Q: What is the target?

A: It is a RimI-like enzyme, annotated as a ribosomal protein S18 acetylase, from an unclassified Paraburkholderia.

Q: Here is the target sequence: MTASSPTFQLLPFESGSARWSRDGFEVDTDRQRIDVPATQRLLIEESYWAQESTADALRRAIAGSVAFGLYDGLRQIGFARVVTDGVAFAYVRDVIVASAYRGQGLGLWLMQTIGEHPDLIPVRRWMLSTRDAHTLYEKVGFKRVGYTDLLMTKAAE

The starting design is an 83-residue minibinder: SEEEAQREVVELVKRLVEEGKTMEEIVREAYKLAKERGLDIDLAGMIAAHAIMHFSGESEEYLAEYLRAVMRLVREIAEEEAQ

Folding the sequences together gives this model.
Amino acid sequence: MTASSPTFQLLPFESGSARWSRDGFEVDTDRQRIDVPATQRLLIEESYWAQESTADALRRAIAGSVAFGLYDGLRQIGFARVVTDGVAFAYVRDVIVASAYRGQGLGLWLMQTIGEHPDLIPVRRWMLSTRDAHTLYEKVGFKRVGYTDLLMTKAAE
Amino acid sequence: SEEEAQREVVELVKRLVEEGKTMEEIVREAYKLAKERGLDIDLAGMIAAHAIMHFSGESEEYLAEYLRAVMRLVREIAEEEAQ
Repeated sequence: MTASSPTFQLLPFESGSARWSRDGFEVDTDRQRIDVPATQRLLIEESYWAQESTADALRRAIAGSVAFGLYDGLRQIGFARVVTDGVAFAYVRDVIVASAYRGQGLGLWLMQTIGEHPDLIPVRRWMLSTRDAHTLYEKVGFKRVGYTDLLMTKAAE
Repeated sequence: SEEEAQREVVELVKRLVEEGKTMEEIVREAYKLAKERGLDIDLAGMIAAHAIMHFSGESEEYLAEYLRAVMRLVREIAEEEAQ
């Protein structure tokens, strides 16, 4: 059987933790607080890109990212993660808010907390991929990359 | 235009992947093109990393580690030029 094509393995990324609160909601980057089965269900049920997500792949992705949990009390209702070197680049992945909680500005707030994270403030260039959420990311300063409708980018202010 | 420069980087990467060039060879050429066109070198590096994986047929699950490697190389190239 042929081994995986990429020669790299996702390595853990160390970051400081941070927390934000708004109207009883919290965003928190403590990886131990992230409910991996719940996050997996959110991604499988609420996204177009993560239908084949596994718990093991998600645990590796979280360990290699600055991971953001969105919470209503003890219930995890959203997630995002950022791949970064802490200096030159940040790649935003897996932004999701449970459908029952949409329409309250929580996706925008989640993206705002990402831009406020102490380890991400110094980062010069941001990128992400989206099929249908361009308006959300435009509100936080992303613009389309000109050769495709799928990629968006933002330079540090 | 910036959009035009971005497309030029993608076309260059596609050609070099098809020619069997290494990641380092491709990133160095993309960096050179970006400098010639006034394109932000960090953006060019991220575009190149994404394009290399796309045209090589690699799964996006490994994009994070690949981006780190490519962007480290971009920094190294920039440091070489500053000396």

Where does it sit?

A: It lies across target strands carrying V83, F89, Y91, R125, M127 and T153, and reaches nearby loops, mostly through its third and fourth helices. All structures and binding changes here are computed rather than measured, reflecting how a prediction rates each interface. Each mutant is compared with its parent, the best design so far.

Q: Is M46Q+L63S likely to strengthen binding?

A: No, it probably weakens it. In binder helix 3, M46 rests against target F89, R125 and M127. Glutamine keeps F89 and M127 and hydrogen-bonds to the R125 backbone. In helix 4, L63 lies against target Y91, whereas serine only grazes target R93. Losing nonpolar bulk may be the cost, at either position.

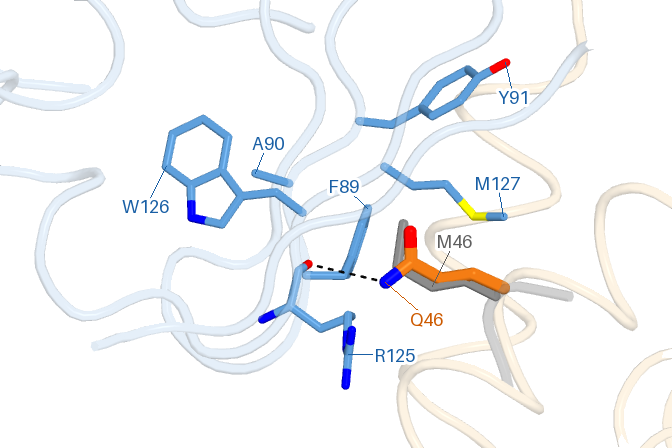
M46Q, with the old side chain gray, the new one orange, and target residues including F89, R125 and M127 blue. The close-ups each come from a single predicted structure, whose polar contacts are dashed; the text goes by what most predictions agree on, which may be fewer bonds.

Q: Would M46Q+A64F be expected to bind less well than the parent?

A: Yes, less well. Q46 hydrogen-bonds to the target's R125 backbone and T153 but leaves F89. In helix 4, A64 touches only target V83, and phenylalanine adds L10 and Y91. Binder R68, however, loses its bond to the target G64 backbone. The new contacts apparently fail to repay what is disturbed.

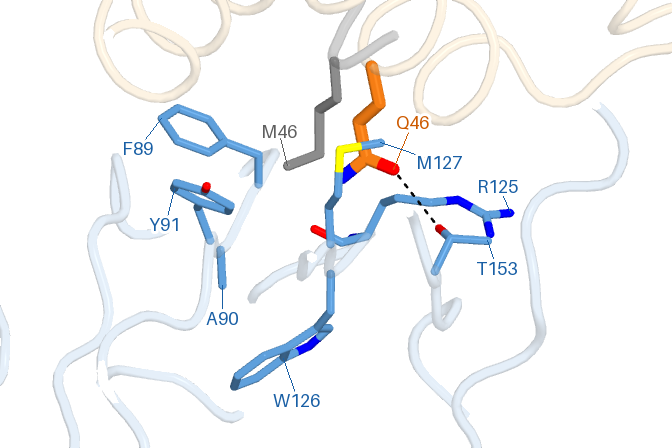
M46Q beside target F89, R125, M127 and T153.

Q: Does L43A+Y66V help or hurt?

A: It is predicted to hurt. L43 in helix 3 spans target R125 and T153, while alanine reaches only R125. In helix 4, valine loses Y66's contact with target F8, and binder D42 also stops packing against target R125. Both side chains shrink, plausibly leaving the interface less well filled.

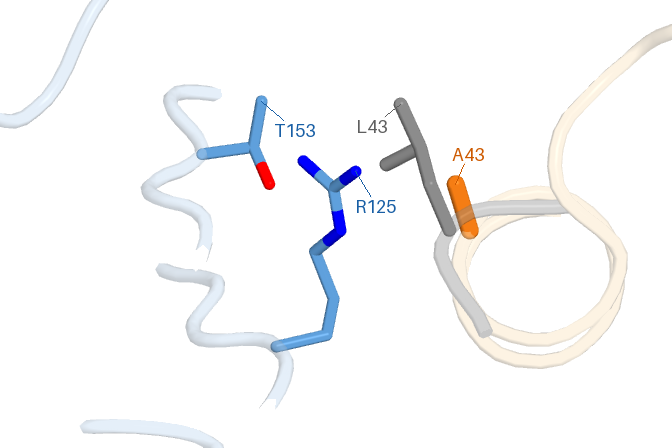
L43A with target R125 and T153.

Q: Does L43Q+A69L show enhanced predicted affinity over the parent?

A: No, comparable, so the parent stays. Q43 still meets target R125 and hydrogen-bonds to T153, suggesting that a polar residue can serve here if it has the reach. In helix 4, A69 touches target F8, but the larger leucine finds no lasting contact.

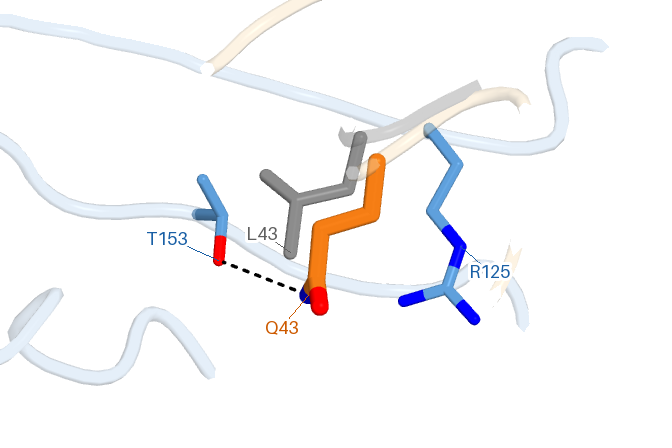
L43Q with target R125 and T153.

Q: Does D40Q+M46D give the target a stronger partner?

A: No, a far weaker one by prediction. The parent's loop residue D40 forms a salt bridge with target R125, and its M46 covers target F89 and M127. The mutant cannot be placed reliably, so its contacts are unknown. Removing a charge pair and putting a carboxylate against a nonpolar patch could both be costly.

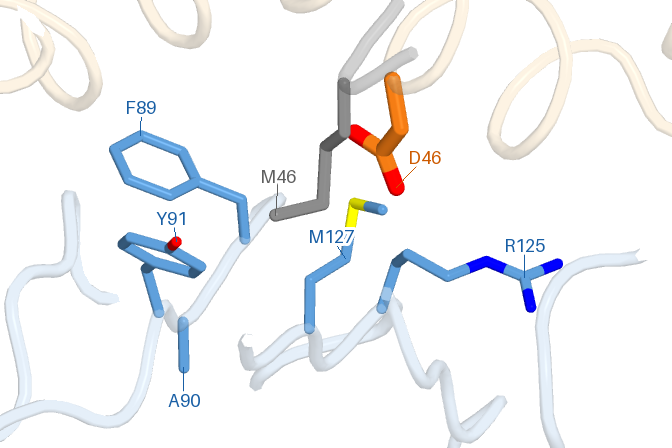
M46D with target F89, R125 and M127.

Q: Is A64L+E65G likely to strengthen binding?

A: No, it probably weakens it. L64 adds target Y91 to the V83 contact. Next along helix 4, E65 lies along target F8 through L11 and bonds to the L11 backbone, whereas glycine merely brushes P6 and F8. Other contacts come and go, but that loss, and glycine's tendency to loosen helices, may matter most.

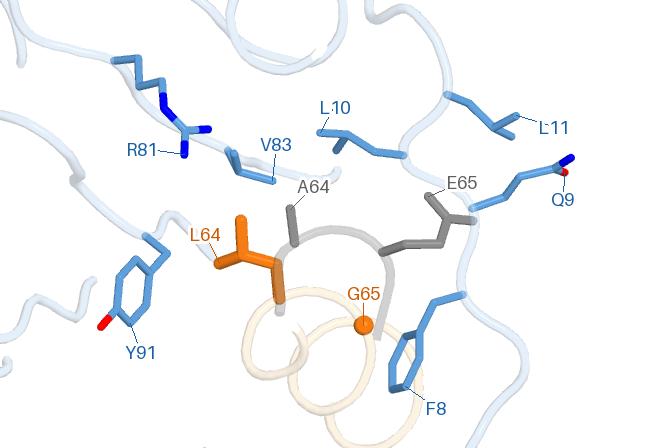
A64L+E65G near target F8, L11, V83 and Y91.

Q: Would D42M+A64F bind less well than the parent?

A: Yes, according to the prediction. In helix 3, methionine trades D42's salt bridge with target R124 for contact with A88, while keeping R125. F64 touches only target V83, as alanine does. The binder shifts, bringing its E61 near target E52, where the like charges may repel.

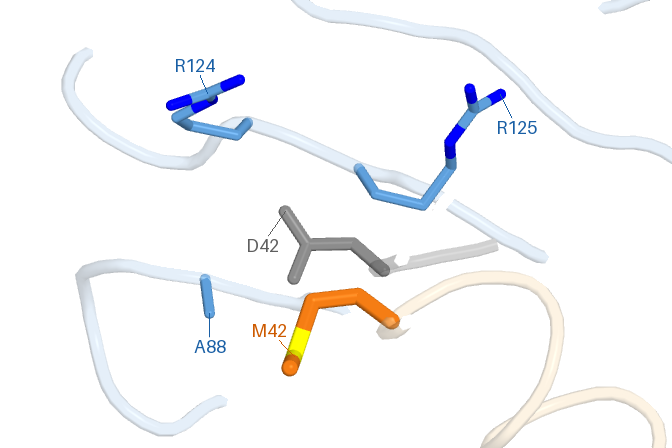
D42M beside target A88, R124 and R125.

Q: Does L63Q+M71I help or hurt?

A: It hurts predicted binding. Q63 stays against target Y91 and adds a hydrogen bond to it. In helix 4, I71 meets target F89 as methionine does. Binder D42 no longer leans on target R125, but the contacts offer no clear explanation.

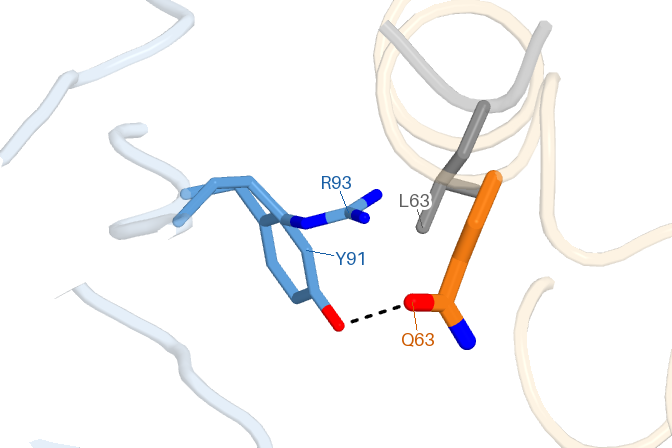
L63Q with target Y91 and R93.

Q: Does R68E+R75Y show enhanced affinity over the parent?

A: Yes, predicted affinity is enhanced, and this mutant becomes the parent. Both edits are in helix 4. R68 touches target F89 and bonds to the target backbone at G64 and T84. In a shifted pose, glutamate instead meets target L10 and V83 and bonds to the L11 backbone. Y75 gives up R75's salt bridge with target D85 and finds no stable replacement. The new seating may explain the gain, though neither edit is isolated.

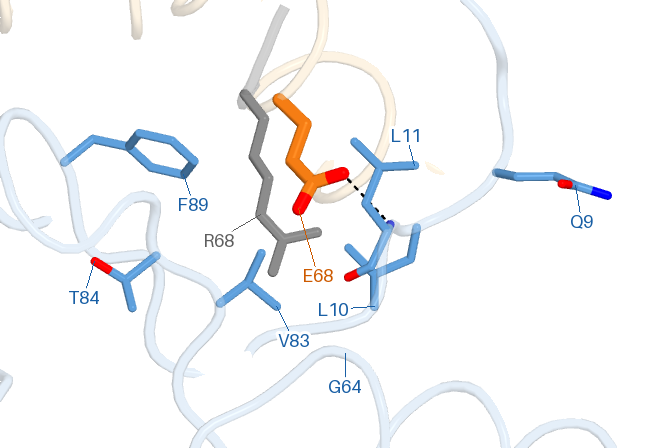
R68E among target L10, L11, G64, V83 and T84.

Q: Does M71F+Y75R give the target a stronger partner than this new parent?

A: Yes, a stronger one as modelled, and both edits carry forward. M71 touches target F89, while phenylalanine covers both A88 and F89. Returning to R75 restores the salt bridge with target D85. Nearby packing rearranges: binder L67 gains target M127, and binder M46 exchanges target F89 for T153. An aromatic ring beside F89 and the recovered charge pair could both contribute.

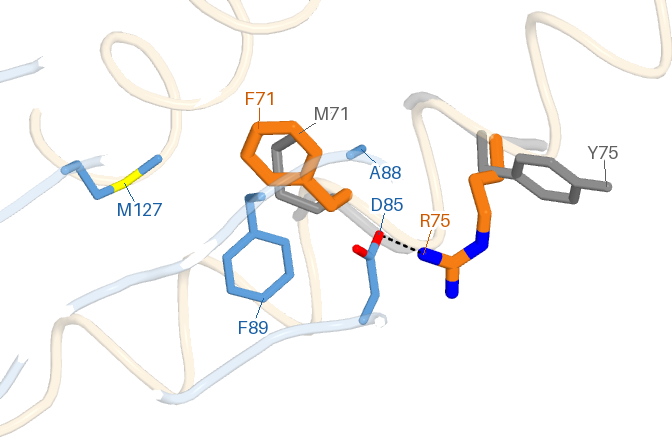
M71F+Y75R with target D85, A88, F89 and M127.

Q: Is T22S+Y62N likely to strengthen binding?

A: No, it is probably neutral, and the parent stays. Both positions are in binder loops. T22 rests on target M1, which serine only skims, and asparagine loses Y62's contact with target F8. These contacts with the target's N-terminal stretch seem to add little.

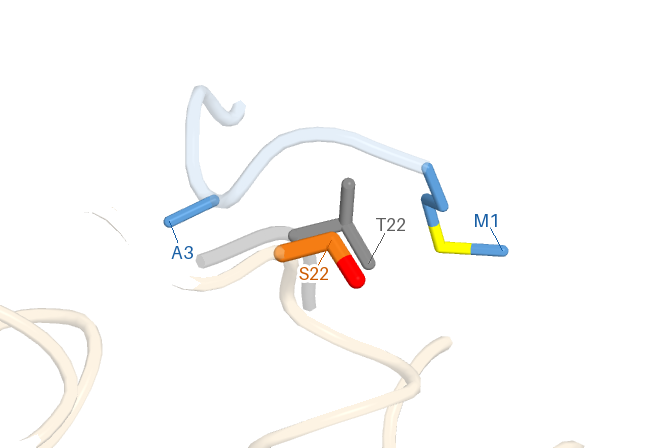
T22S near target M1 and A3.

Q: Would E60M+E68A be expected to bind less well than the parent?

A: Yes, far less well. Loop residue E60 hardly reaches target L150, and methionine makes no persistent contact. E68 sits against target V83, while alanine only grazes F89. Binder D42 and L67 also lose packing with target R124 and F89, respectively. Position 68 may need a longer side chain, though E60M could share the blame.

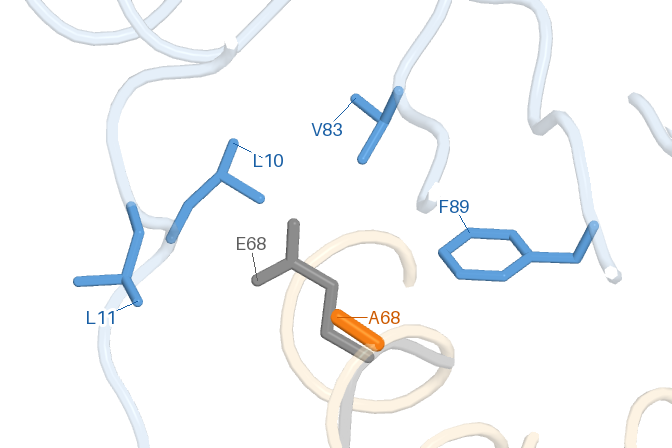
E68A with target L10, L11, V83 and F89.

Q: Does L63F+A64E help or hurt?

A: Neither, by prediction, so it is not kept. F63 retains target Y91 and adds L151. E64 retains target V83 and Y91 and adds salt bridges to R81 and R93. The extra contacts bring no evident gain, perhaps because stripping water from the charges offsets their pairing.

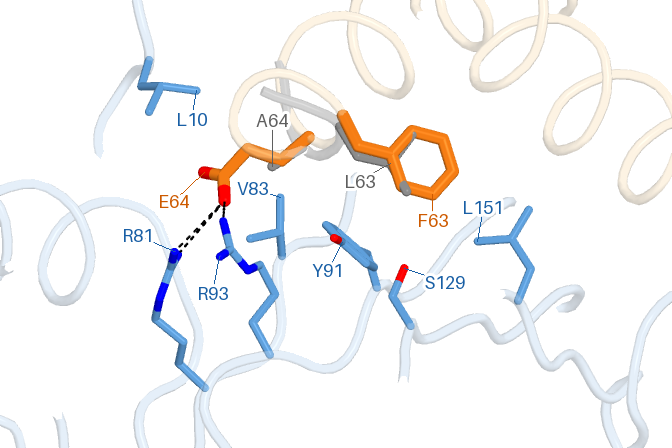
L63F+A64E among target R81, V83, Y91, R93 and L151.

Q: Does T22S+E68R show enhanced predicted affinity?

A: No, comparable, and the parent stands. S22 lets go of target M1. R68 trades the contact with target V83 for its original backbone bonds to G64 and T84, and binder R75 loses its bridge to target D85. In this background, either long, charged residue seems workable at 68.

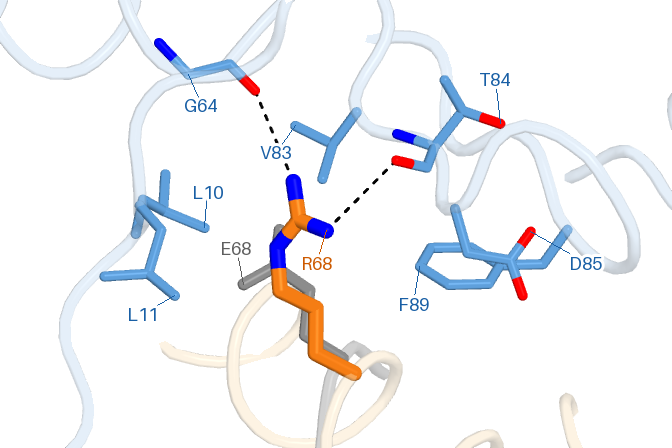
E68R near target G64, V83, T84 and D85.

Q: Does I47V+F71H give the target a stronger partner?

A: No, it is expected to be a much weaker one. In helix 3, valine keeps I47's contact with target Y147. H71 stays on target F89 and hydrogen-bonds to D85, but leaves A88. Binder D42 loses its packing and salt bridge with target R124, and binder R7 its bond to the target G146 backbone. A polar ring may suit this patch poorly, although the smaller valine could also matter.

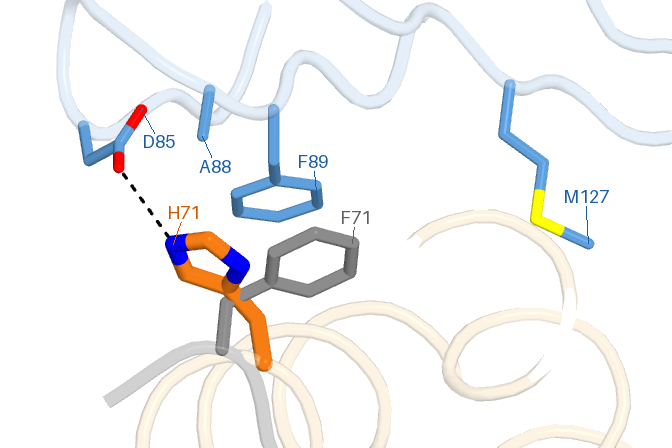
F71H beside target D85, A88 and F89.

Q: Is L63K+Y66H likely to strengthen binding?

A: No, it probably weakens it greatly. Lysine loses L63's hold on target Y91 and only brushes L150. Y66 has just a glancing contact with target S4 and S5, and histidine has no steady one. The binder adopts a different pose, possibly because a charge is unwelcome where leucine meets the aromatic ring.

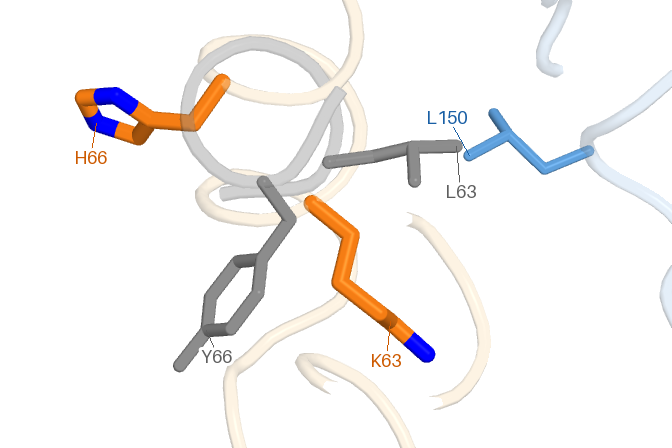
L63K+Y66H with target L150, the old binder overlaid on the new pose.

Q: Which design comes out best overall?

A: The one carrying R68E+M71F, with R75 restored. It is predicted to bind far better than the start, with a confidently modelled interface.

Its sequence is: SEEEAQREVVELVKRLVEEGKTMEEIVREAYKLAKERGLDIDLAGMIAAHAIMHFSGESEEYLAEYLEAVFRLVREIAEEEAQ

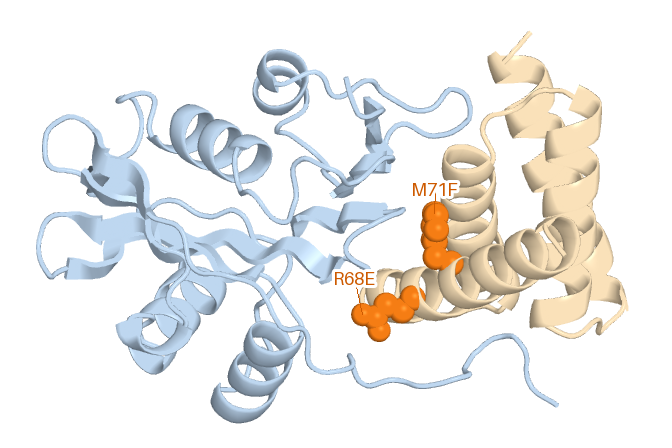
The final complex, with the target pale blue, the binder pale orange, and the R68E+M71F side chains as orange spheres.

Q: What does this target want from a binder?

A: The predictions favor a nonpolar core: binder M46 against target M127, L63 against target Y91, L67 across both, and F71 against target A88 and F89. Phenylalanine also seems acceptable at 63, as does glutamine in place of L43. Binder R7, V10 and I47 cover target Y147.

Around that core, they favor binder D40 and D42 facing target R125 and R124, and glutamate or arginine at binder position 68. Binder R75 pairs with target D85, though that bridge appears dispensable.

They disfavor mutants with polar or charged residues at binder positions 46 or 63, alanine at 43 or 68, bulky hydrophobics at 64, glycine at 65, or histidine at 71. Because the edits come in pairs, each single-position preference remains an inference.